# Fitting a nanobody to an arrestin-like domain from Euzebya

The surface covered by this nanobody consisted mostly of β-strands and adjoining loop residues, mixing charged side chains with nonpolar valines and prolines. It belonged to an arrestin-like N-terminal domain-containing protein from Euzebya, possibly represented here by a single domain.

Target sequence: MIVLETDRRVAVVGDVVRARASWQHDKAPKEVRVELRWYTEGRGTRNRGVVDRVVHTADAGPIPPVFEAVLTVPREGPVTYDGSMIRIRWEVHATVDVAWARDPDQSVPLVVRPGVAEDG

Starting nanobody: QVQLVESGGGLVQPGGSLRLSCAASGFTSGIRPMSWVRQAPGEGFEWVSSIFTDGVTYDGDSAKGRFTTSRDDAKNTLYLQMSNLQPEDTGVYYCATLIYDGSRRASSSWGQGTQVTVSS

A model of the two together, with the target as the first chain:
Amino acid sequence: MIVLETDRRVAVVGDVVRARASWQHDKAPKEVRVELRWYTEGRGTRNRGVVDRVVHTADAGPIPPVFEAVLTVPREGPVTYDGSMIRIRWEVHATVDVAWARDPDQSVPLVVRPGVAEDG
Amino acid sequence: QVQLVESGGGLVQPGGSLRLSCAASGFTSGIRPMSWVRQAPGEGFEWVSSIFTDGVTYDGDSAKGRFTTSRDDAKNTLYLQMSNLQPEDTGVYYCATLIYDGSRRASSSWGQGTQVTVSS
């Protein structure tokens, strides 16, 4: 079980999104990743991208069952789009990577808007 | 290098209280998430509680209602106030924090632990 929370559900390009994750699992994770992603839905070629990622590894010792990440929405790249033929969706995604089992994961949706003219 | 030193452990009777401290040093900047983790004799690590950078706490099942985690940012010190202690709470209590290696990677740094013994 992963609980994933973000400080916002709507962001403008260039904004920072703060994520916090907590989990319980009977196997110690080797790695925990929190990623900012977009993907397409609808007709045509399916595309996806990871635009930011923060990784916590067990190299120096066991990983505590909490993680906090700061992710930046890039100023260039896709924004949320809800067209009839293709849709672009964004999410913050957490993965708890455990050995020899399916990795627990969780997502929180994010709406990404373009910048406004007064932004400079 | 970040160094963590736990203190405040000791022998206490069932129903008693203790306050653990974790003094952190070697931080170059910023407040980090911190956690309390314990290990009973002959058992694995059990997560007790965590505090995020904004002061919000997240408690494990064994800690809910009895333990309070707090932080004094000016002193870089994490506290665990334990009340209504029972023999099952006996163990070594460690504090842990995230260490970032200058980019998008994190690992944990752990203290040496402080012994808590709950016995008649």

Nothing here was measured in an experiment: structures and outcomes alike were computed. Numbering runs sequentially along each chain, without an antibody scheme, and all edits were made in the binder.

In the starting model, CDR2 faced target Arg20, Ser22, Val66 and Glu68. CDR3 paired backbone to backbone with target Val55 and Thr57, and framework aromatics rested on target Pro62 and Pro65. Each variant was made from the running best, initially this design.

## 1. T53I

T53I was predicted to come out behind the running best. Binder Thr53, in CDR2, had rested against target Glu68 and hydrogen-bonded to it through both side chain and backbone. Isoleucine, which has no hydroxyl, made no lasting contact, and neighbouring binder Phe52 lost its packing on target Val66. A nonpolar group probably suited this charged patch poorly.

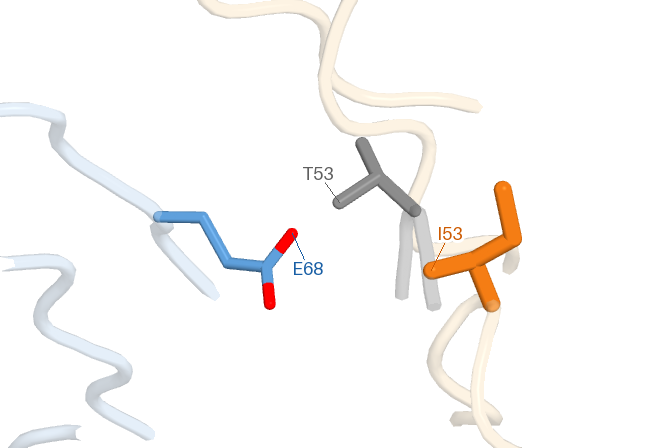
T53I beside target Glu68, with the old side chain gray, the new one orange and the target blue. Only one of the repeated predictions is pictured each time, with dashes for its possible hydrogen bonds; only those that persist from model to model count as bonds in the text.

## 2. D54E+R104F

D54E+R104F seemed to hurt predicted binding severely. Binder Asp54, in CDR2, had formed a salt bridge with target Arg20. Binder Arg104, in CDR3, had formed one with target Asp52 and hydrogen-bonded to the target backbone at Val55 and Val70. The variant could not be placed reliably, so its contacts were unknown, and this comparison alone could not divide the blame.

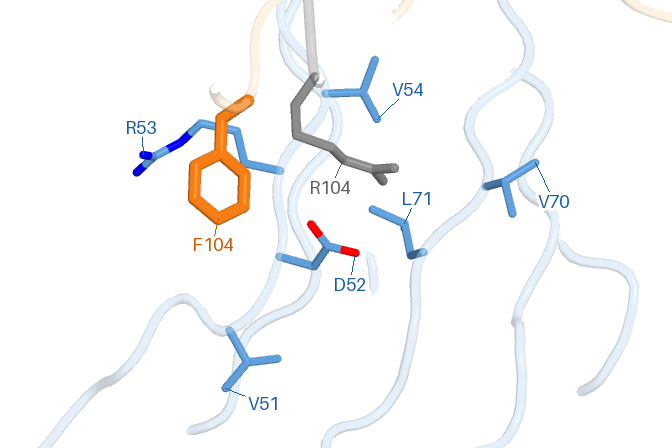
R104F with target Val51, Asp52, Arg53, Val54, Val70 and Leu71.

## 3. T53V

For the T53V variant, predicted affinity declined. Valine nearly matches threonine in shape but has a methyl in place of the hydroxyl that had bonded to target Glu68. No dependable pose emerged, but the result suggested that isoleucine had suffered from lost polarity more than from added bulk.

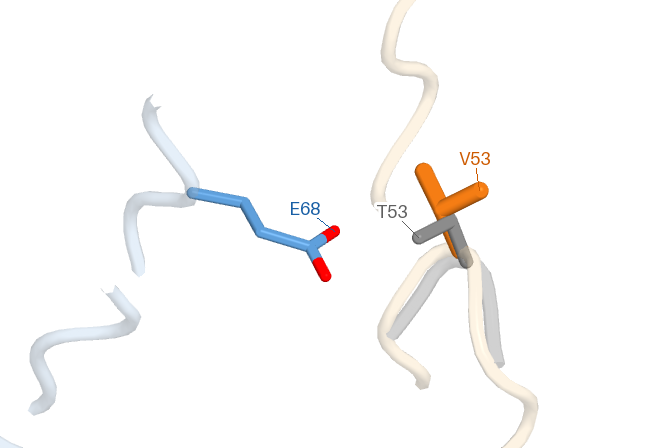
T53V near target Glu68, with the variant laid onto the earlier design's pose.

## 4. S35H+T53D

S35H+T53D seemed to leave modelled affinity about intact and was not kept. In CDR1, binder Ser35 had only grazed target Pro64 and Val66, whereas histidine packed against Pro64. Binder Asp53 gave up threonine's bonds to target Glu68 for a salt bridge with target Arg18.

Elsewhere, binder Trp47 and Arg104 gained packing, but Ser50 left target Val66 and Arg104 lost its bond to target Val70. Gains and losses may have cancelled.

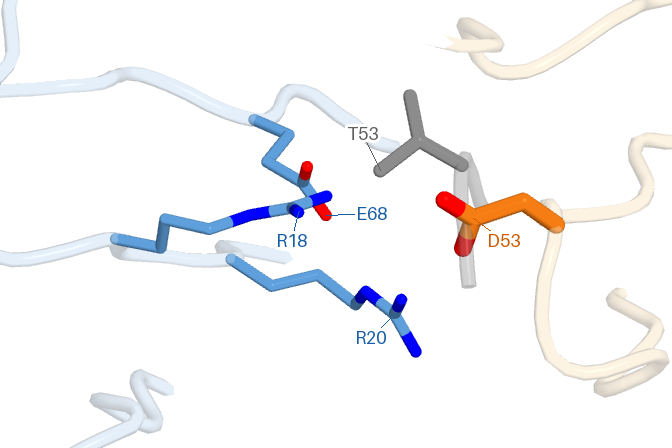
T53D with target Arg18, Arg20 and Glu68.

## 5. L98H

L98H was predicted to finish level with the running best, which stayed unchanged. Binder Leu98, in CDR3, had packed against target His56 and Phe67. Histidine kept that packing and added hydrogen bonds to target His56 and the Val66 backbone, while binder Ser108 gained one to the target Pro62 backbone. Burying a polar group costs it its bonds to water, so the new bonds perhaps only repaid that cost.

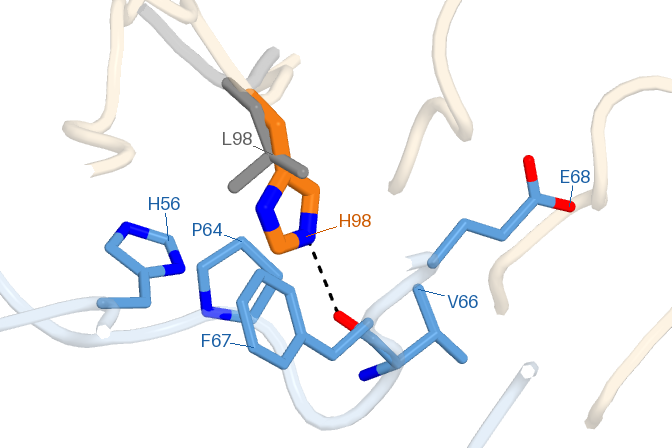
L98H with target His56, Pro64, Val66, Phe67 and Glu68.

## 6. D54R

D54R appeared to do great harm to computed binding. It replaced the acidic CDR2 partner of target Arg20 with a longer, positive side chain. Repulsion in place of a salt bridge was a likely cause, although the modelled complex was too uncertain to show it.

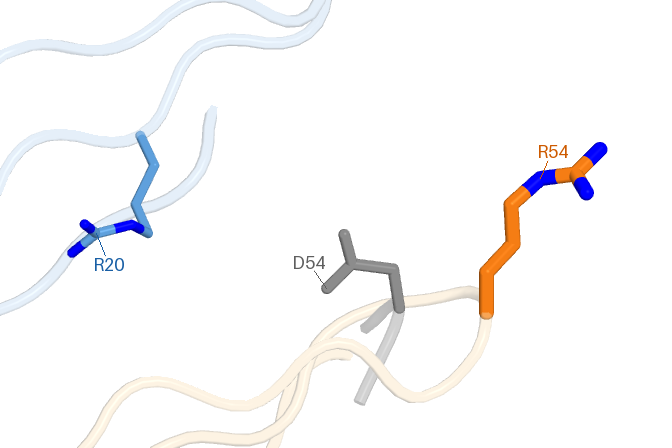
D54R beside target Arg20.

## 7. R104F

With R104F alone, predicted affinity fell, and the binder's placement was unresolved. Phenylalanine can reproduce neither arginine's salt bridge with target Asp52 nor its side-chain bond to the target Val70 backbone, which plausibly explained the loss. The fall was smaller than with D54E+R104F, suggesting that lengthening binder Asp54 had done additional harm there despite preserving its charge.

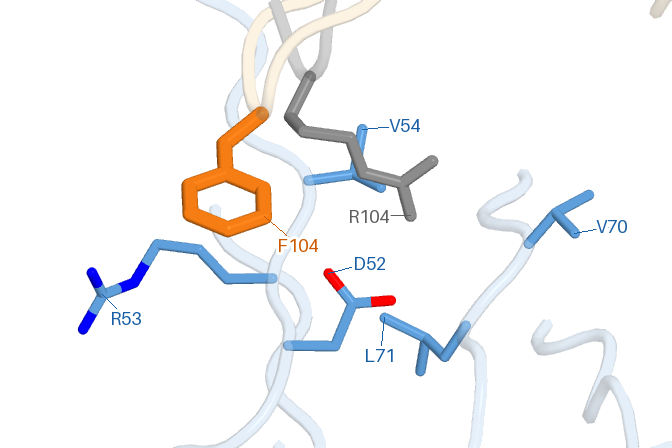
R104F with target Asp52, Arg53, Val54, Val70 and Leu71.

## 8. Y58Q+L98R

Y58Q+L98R seemed to diminish computed affinity. CDR2 lost the ring of Tyr58, which had lain against target Ser22, and a long, charged side chain replaced the CDR3 leucine beside target His56 and Phe67. Either edit could have disturbed packing, but they were not separated and no trustworthy structure resulted.

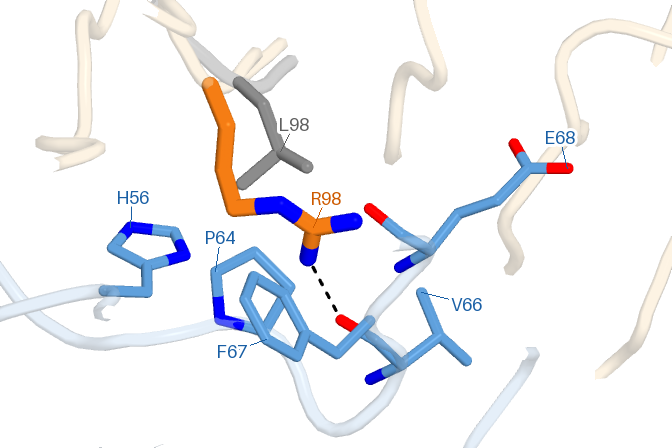
L98R with target His56, Pro64, Val66, Phe67 and Glu68.

## 9. F52W+R104E

F52W+R104E was predicted to trail the running best. Binder Phe52, in CDR2, had fitted against target Arg20, Val66 and Glu68, where tryptophan would need more room. Glutamate at binder position 104 put a negative charge where arginine had paired with target Asp52. Crowding and repulsion both remained conjectures, since the pose was uncertain.

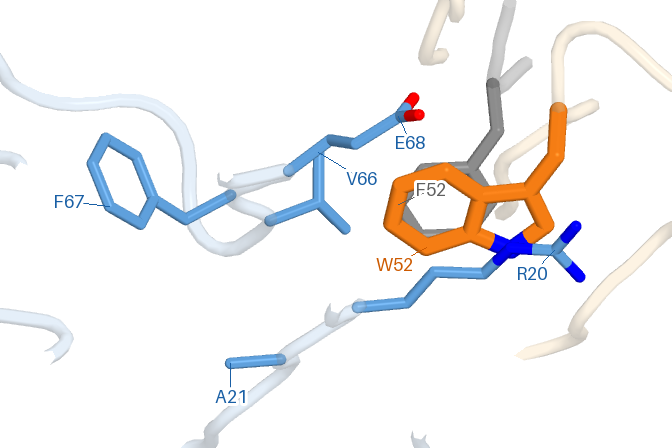
F52W with target Arg20, Ala21, Val66, Phe67 and Glu68.

## 10. F52G+S107A

F52G+S107A seemed to weaken predicted binding greatly, and gave no reliable complex. Glycine removed the ring that had covered target Arg20, Val66 and Glu68, whereas binder Ser107, in CDR3, had merely brushed target His56, Thr57 and Ala60. The missing ring was the likelier cause, though neither edit was tried alone.

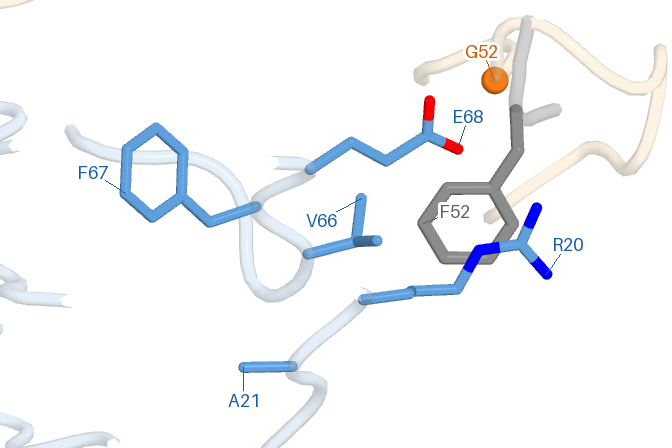
F52G with target Arg20, Ala21, Val66, Phe67 and Glu68.

## 11. P33A

For the P33A variant, predicted affinity improved, and it became the running best. Binder Pro33, in CDR1, had packed against target Glu68, whereas alanine only just reached target Val66. Binder Thr53 also lost its contacts with Glu68, and binder Arg32 approached the like-charged target Arg18.

These contacts did not explain the gain. Removing proline's rigid ring may have let the loop relax. The result also showed that the bonds from binder Thr53 were dispensable in this setting.

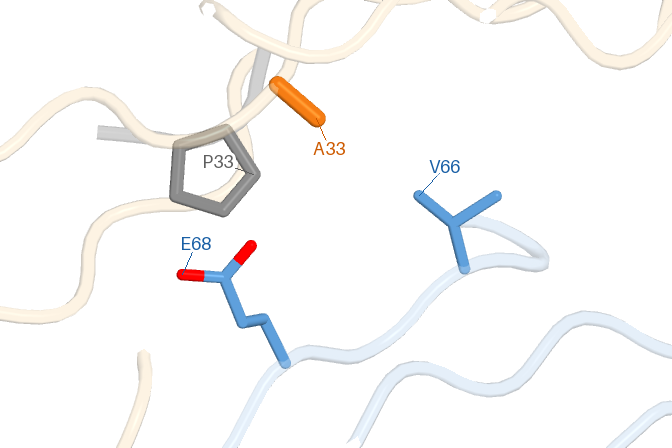
P33A with target Val66 and Glu68.

## 12. Y58F+S108R

Y58F+S108R seemed to enhance modelled affinity, and both edits were carried forward with P33A. The pose shifted. Where binder Tyr58 had touched target Ser22, Phe58 lay across target Glu5, Thr6, Asp7, Arg18, Ala19 and Arg20. In CDR3, Arg108 kept serine's packing on target Pro64, adding a salt bridge with target Glu68 and a hydrogen bond to the target Val66 backbone.

Binder Phe45 now reached target Pro65, Trp47 reached target Arg20, and Ser50 traded packing on target Val66 for a hydrogen bond to Glu68. Binder Phe52 left target Arg20, and binder Arg32 no longer sat near target Arg18. A ring without a hydroxyl may have been easier to bury, but neither edit could be credited separately.

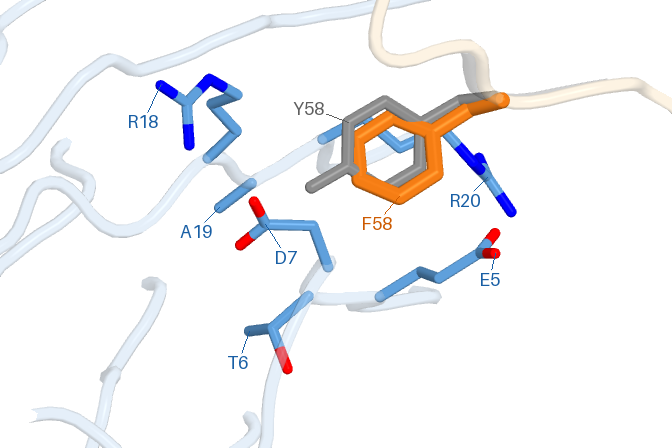
Y58F with target Glu5, Thr6, Asp7, Arg18, Ala19 and Arg20, the old binder laid onto the new pose.

## 13. D54N

D54N was predicted to fall behind the running best. By now binder Asp54 formed its salt bridge with target Arg18. Asparagine still packed there and made a hydrogen bond, and binder Arg104 regained its bond to the target Val70 backbone. Because asparagine is close to aspartate in size, the lost charge was the most likely explanation.

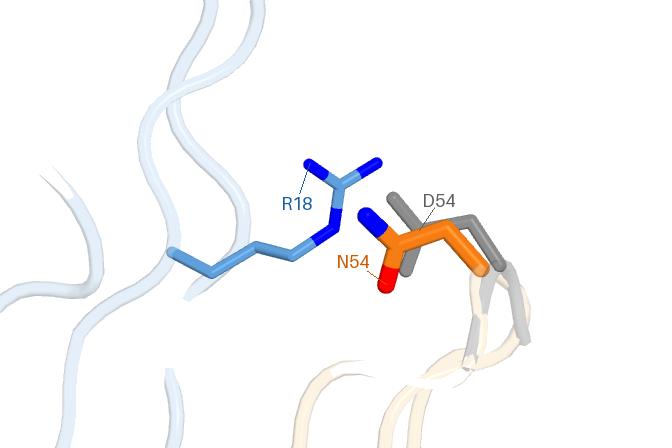
D54N beside target Arg18.

## 14. Y100E+R108T

Y100E+R108T appeared to help predicted binding and became the running best. In CDR3, Tyr100 had packed against target Val54 and Val70 and bonded to the Val70 backbone; glutamate kept only the Val54 contact. Binder Thr108 stayed on target Pro64 without arginine's links to target Val66 and Glu68.

Binder Arg104 gained a bond to the target Val70 backbone, but it had also done so in the unsuccessful D54N variant. The contacts therefore left this joint improvement largely unexplained.

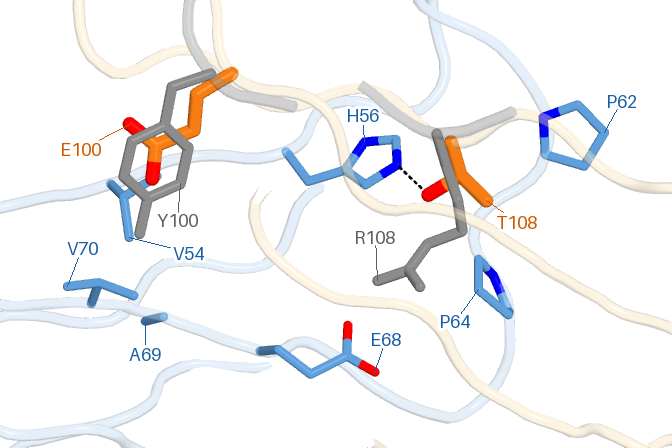
Y100E+R108T with target Val54, His56, Pro62, Pro64, Glu68, Ala69 and Val70.

## 15. T57V

For the T57V variant, computed affinity held about steady, and the edit was not adopted. Neither threonine nor valine at this CDR2 position made a persistent contact with the target. The same substitution had been costly at binder position 53, but here the hydroxyl had no target partner to lose.

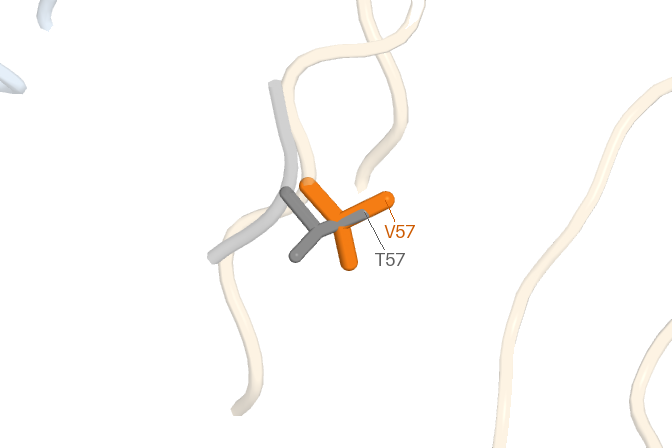
T57V, with no target residue close enough to be drawn.

## 16. A33V

A33V seemed to diminish predicted affinity sharply. Binder Ala33 had by now settled against target Glu68; valine packed against target Val66 instead, and the pose shifted. Binder Ser35, Ser50 and Phe52 gained contacts with target Pro64, Val66 and Arg20, respectively. However, framework Val37 and Phe45 lost target Pro65, and Trp47 lost target Arg20. The branched side chain was probably too bulky for the arrangement that alanine allowed.

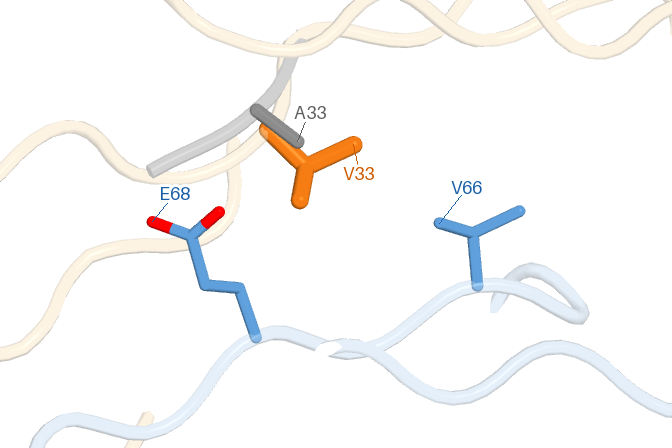
A33V with target Val66 and Glu68, the old binder laid onto the new pose.

## 17. T57V+G102R

T57V+G102R was predicted to come out level with the running best and was not kept. Neither binder position 57, in CDR2, nor 102, in CDR3, engaged the target consistently before or after. Even a large added charged group apparently mattered little without a partner.

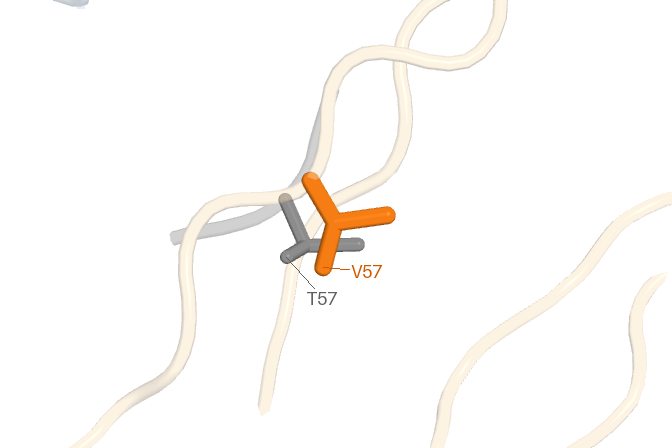
T57V, with no target residue near enough to appear.

## The final design and what this target wants

The best design overall came from variant 14. It carried P33A+Y58F+Y100E+S108T relative to the start and was predicted to bind far better, with a confidently modelled interface.

Final nanobody: QVQLVESGGGLVQPGGSLRLSCAASGFTSGIRAMSWVRQAPGEGFEWVSSIFTDGVTFDGDSAKGRFTTSRDDAKNTLYLQMSNLQPEDTGVYYCATLIEDGSRRASTSWGQGTQVTVSS

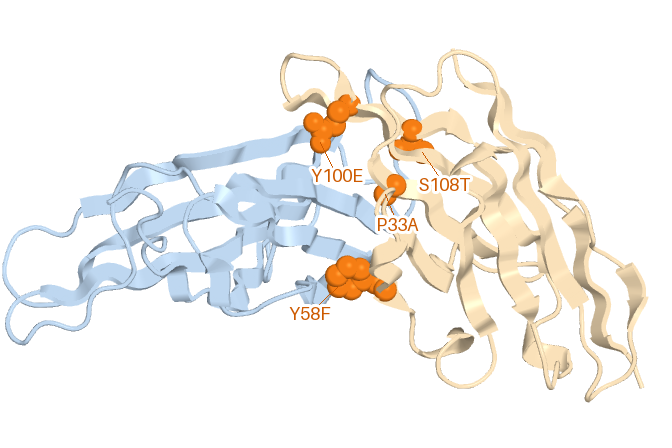
The whole final complex, with the target pale blue, the binder pale orange and side chains that differ from the start as orange spheres.

The predictions favored complementary charges on separate loops: binder Asp54 against target Arg18, and binder Arg104 against target Asp52. Beside the latter pair, the backbones of binder Arg104 and Ala106 bonded to that of target Val55, while binder Leu98 packed against target His56. Histidine had been tolerated in place of that leucine in the starting design.

They also favored broad aromatic coverage. Binder Phe52 lay on target Arg18, Glu68 and Val70, and binder Phe58 spanned target Glu5 to Asp7, Arg18 and Arg20. Framework Val37, Phe45, Trp47 and Trp110, never edited, met the target's proline-rich loop. Small alanine suited binder position 33 better than proline or valine. Binder Glu100 and Thr108 were favored as a pair, and Phe58 likewise arrived only alongside another edit.

The predictions argued against removing or reversing the charge at binder positions 54 and 104, adding bulk at 33 and, in the starting pose, making 53 nonpolar. Both variants that replaced binder Phe52 also lost ground, though each carried a second edit. Extra hydrogen bonds did not by themselves ensure better predicted binding, and the edits away from the contact surface brought no gain.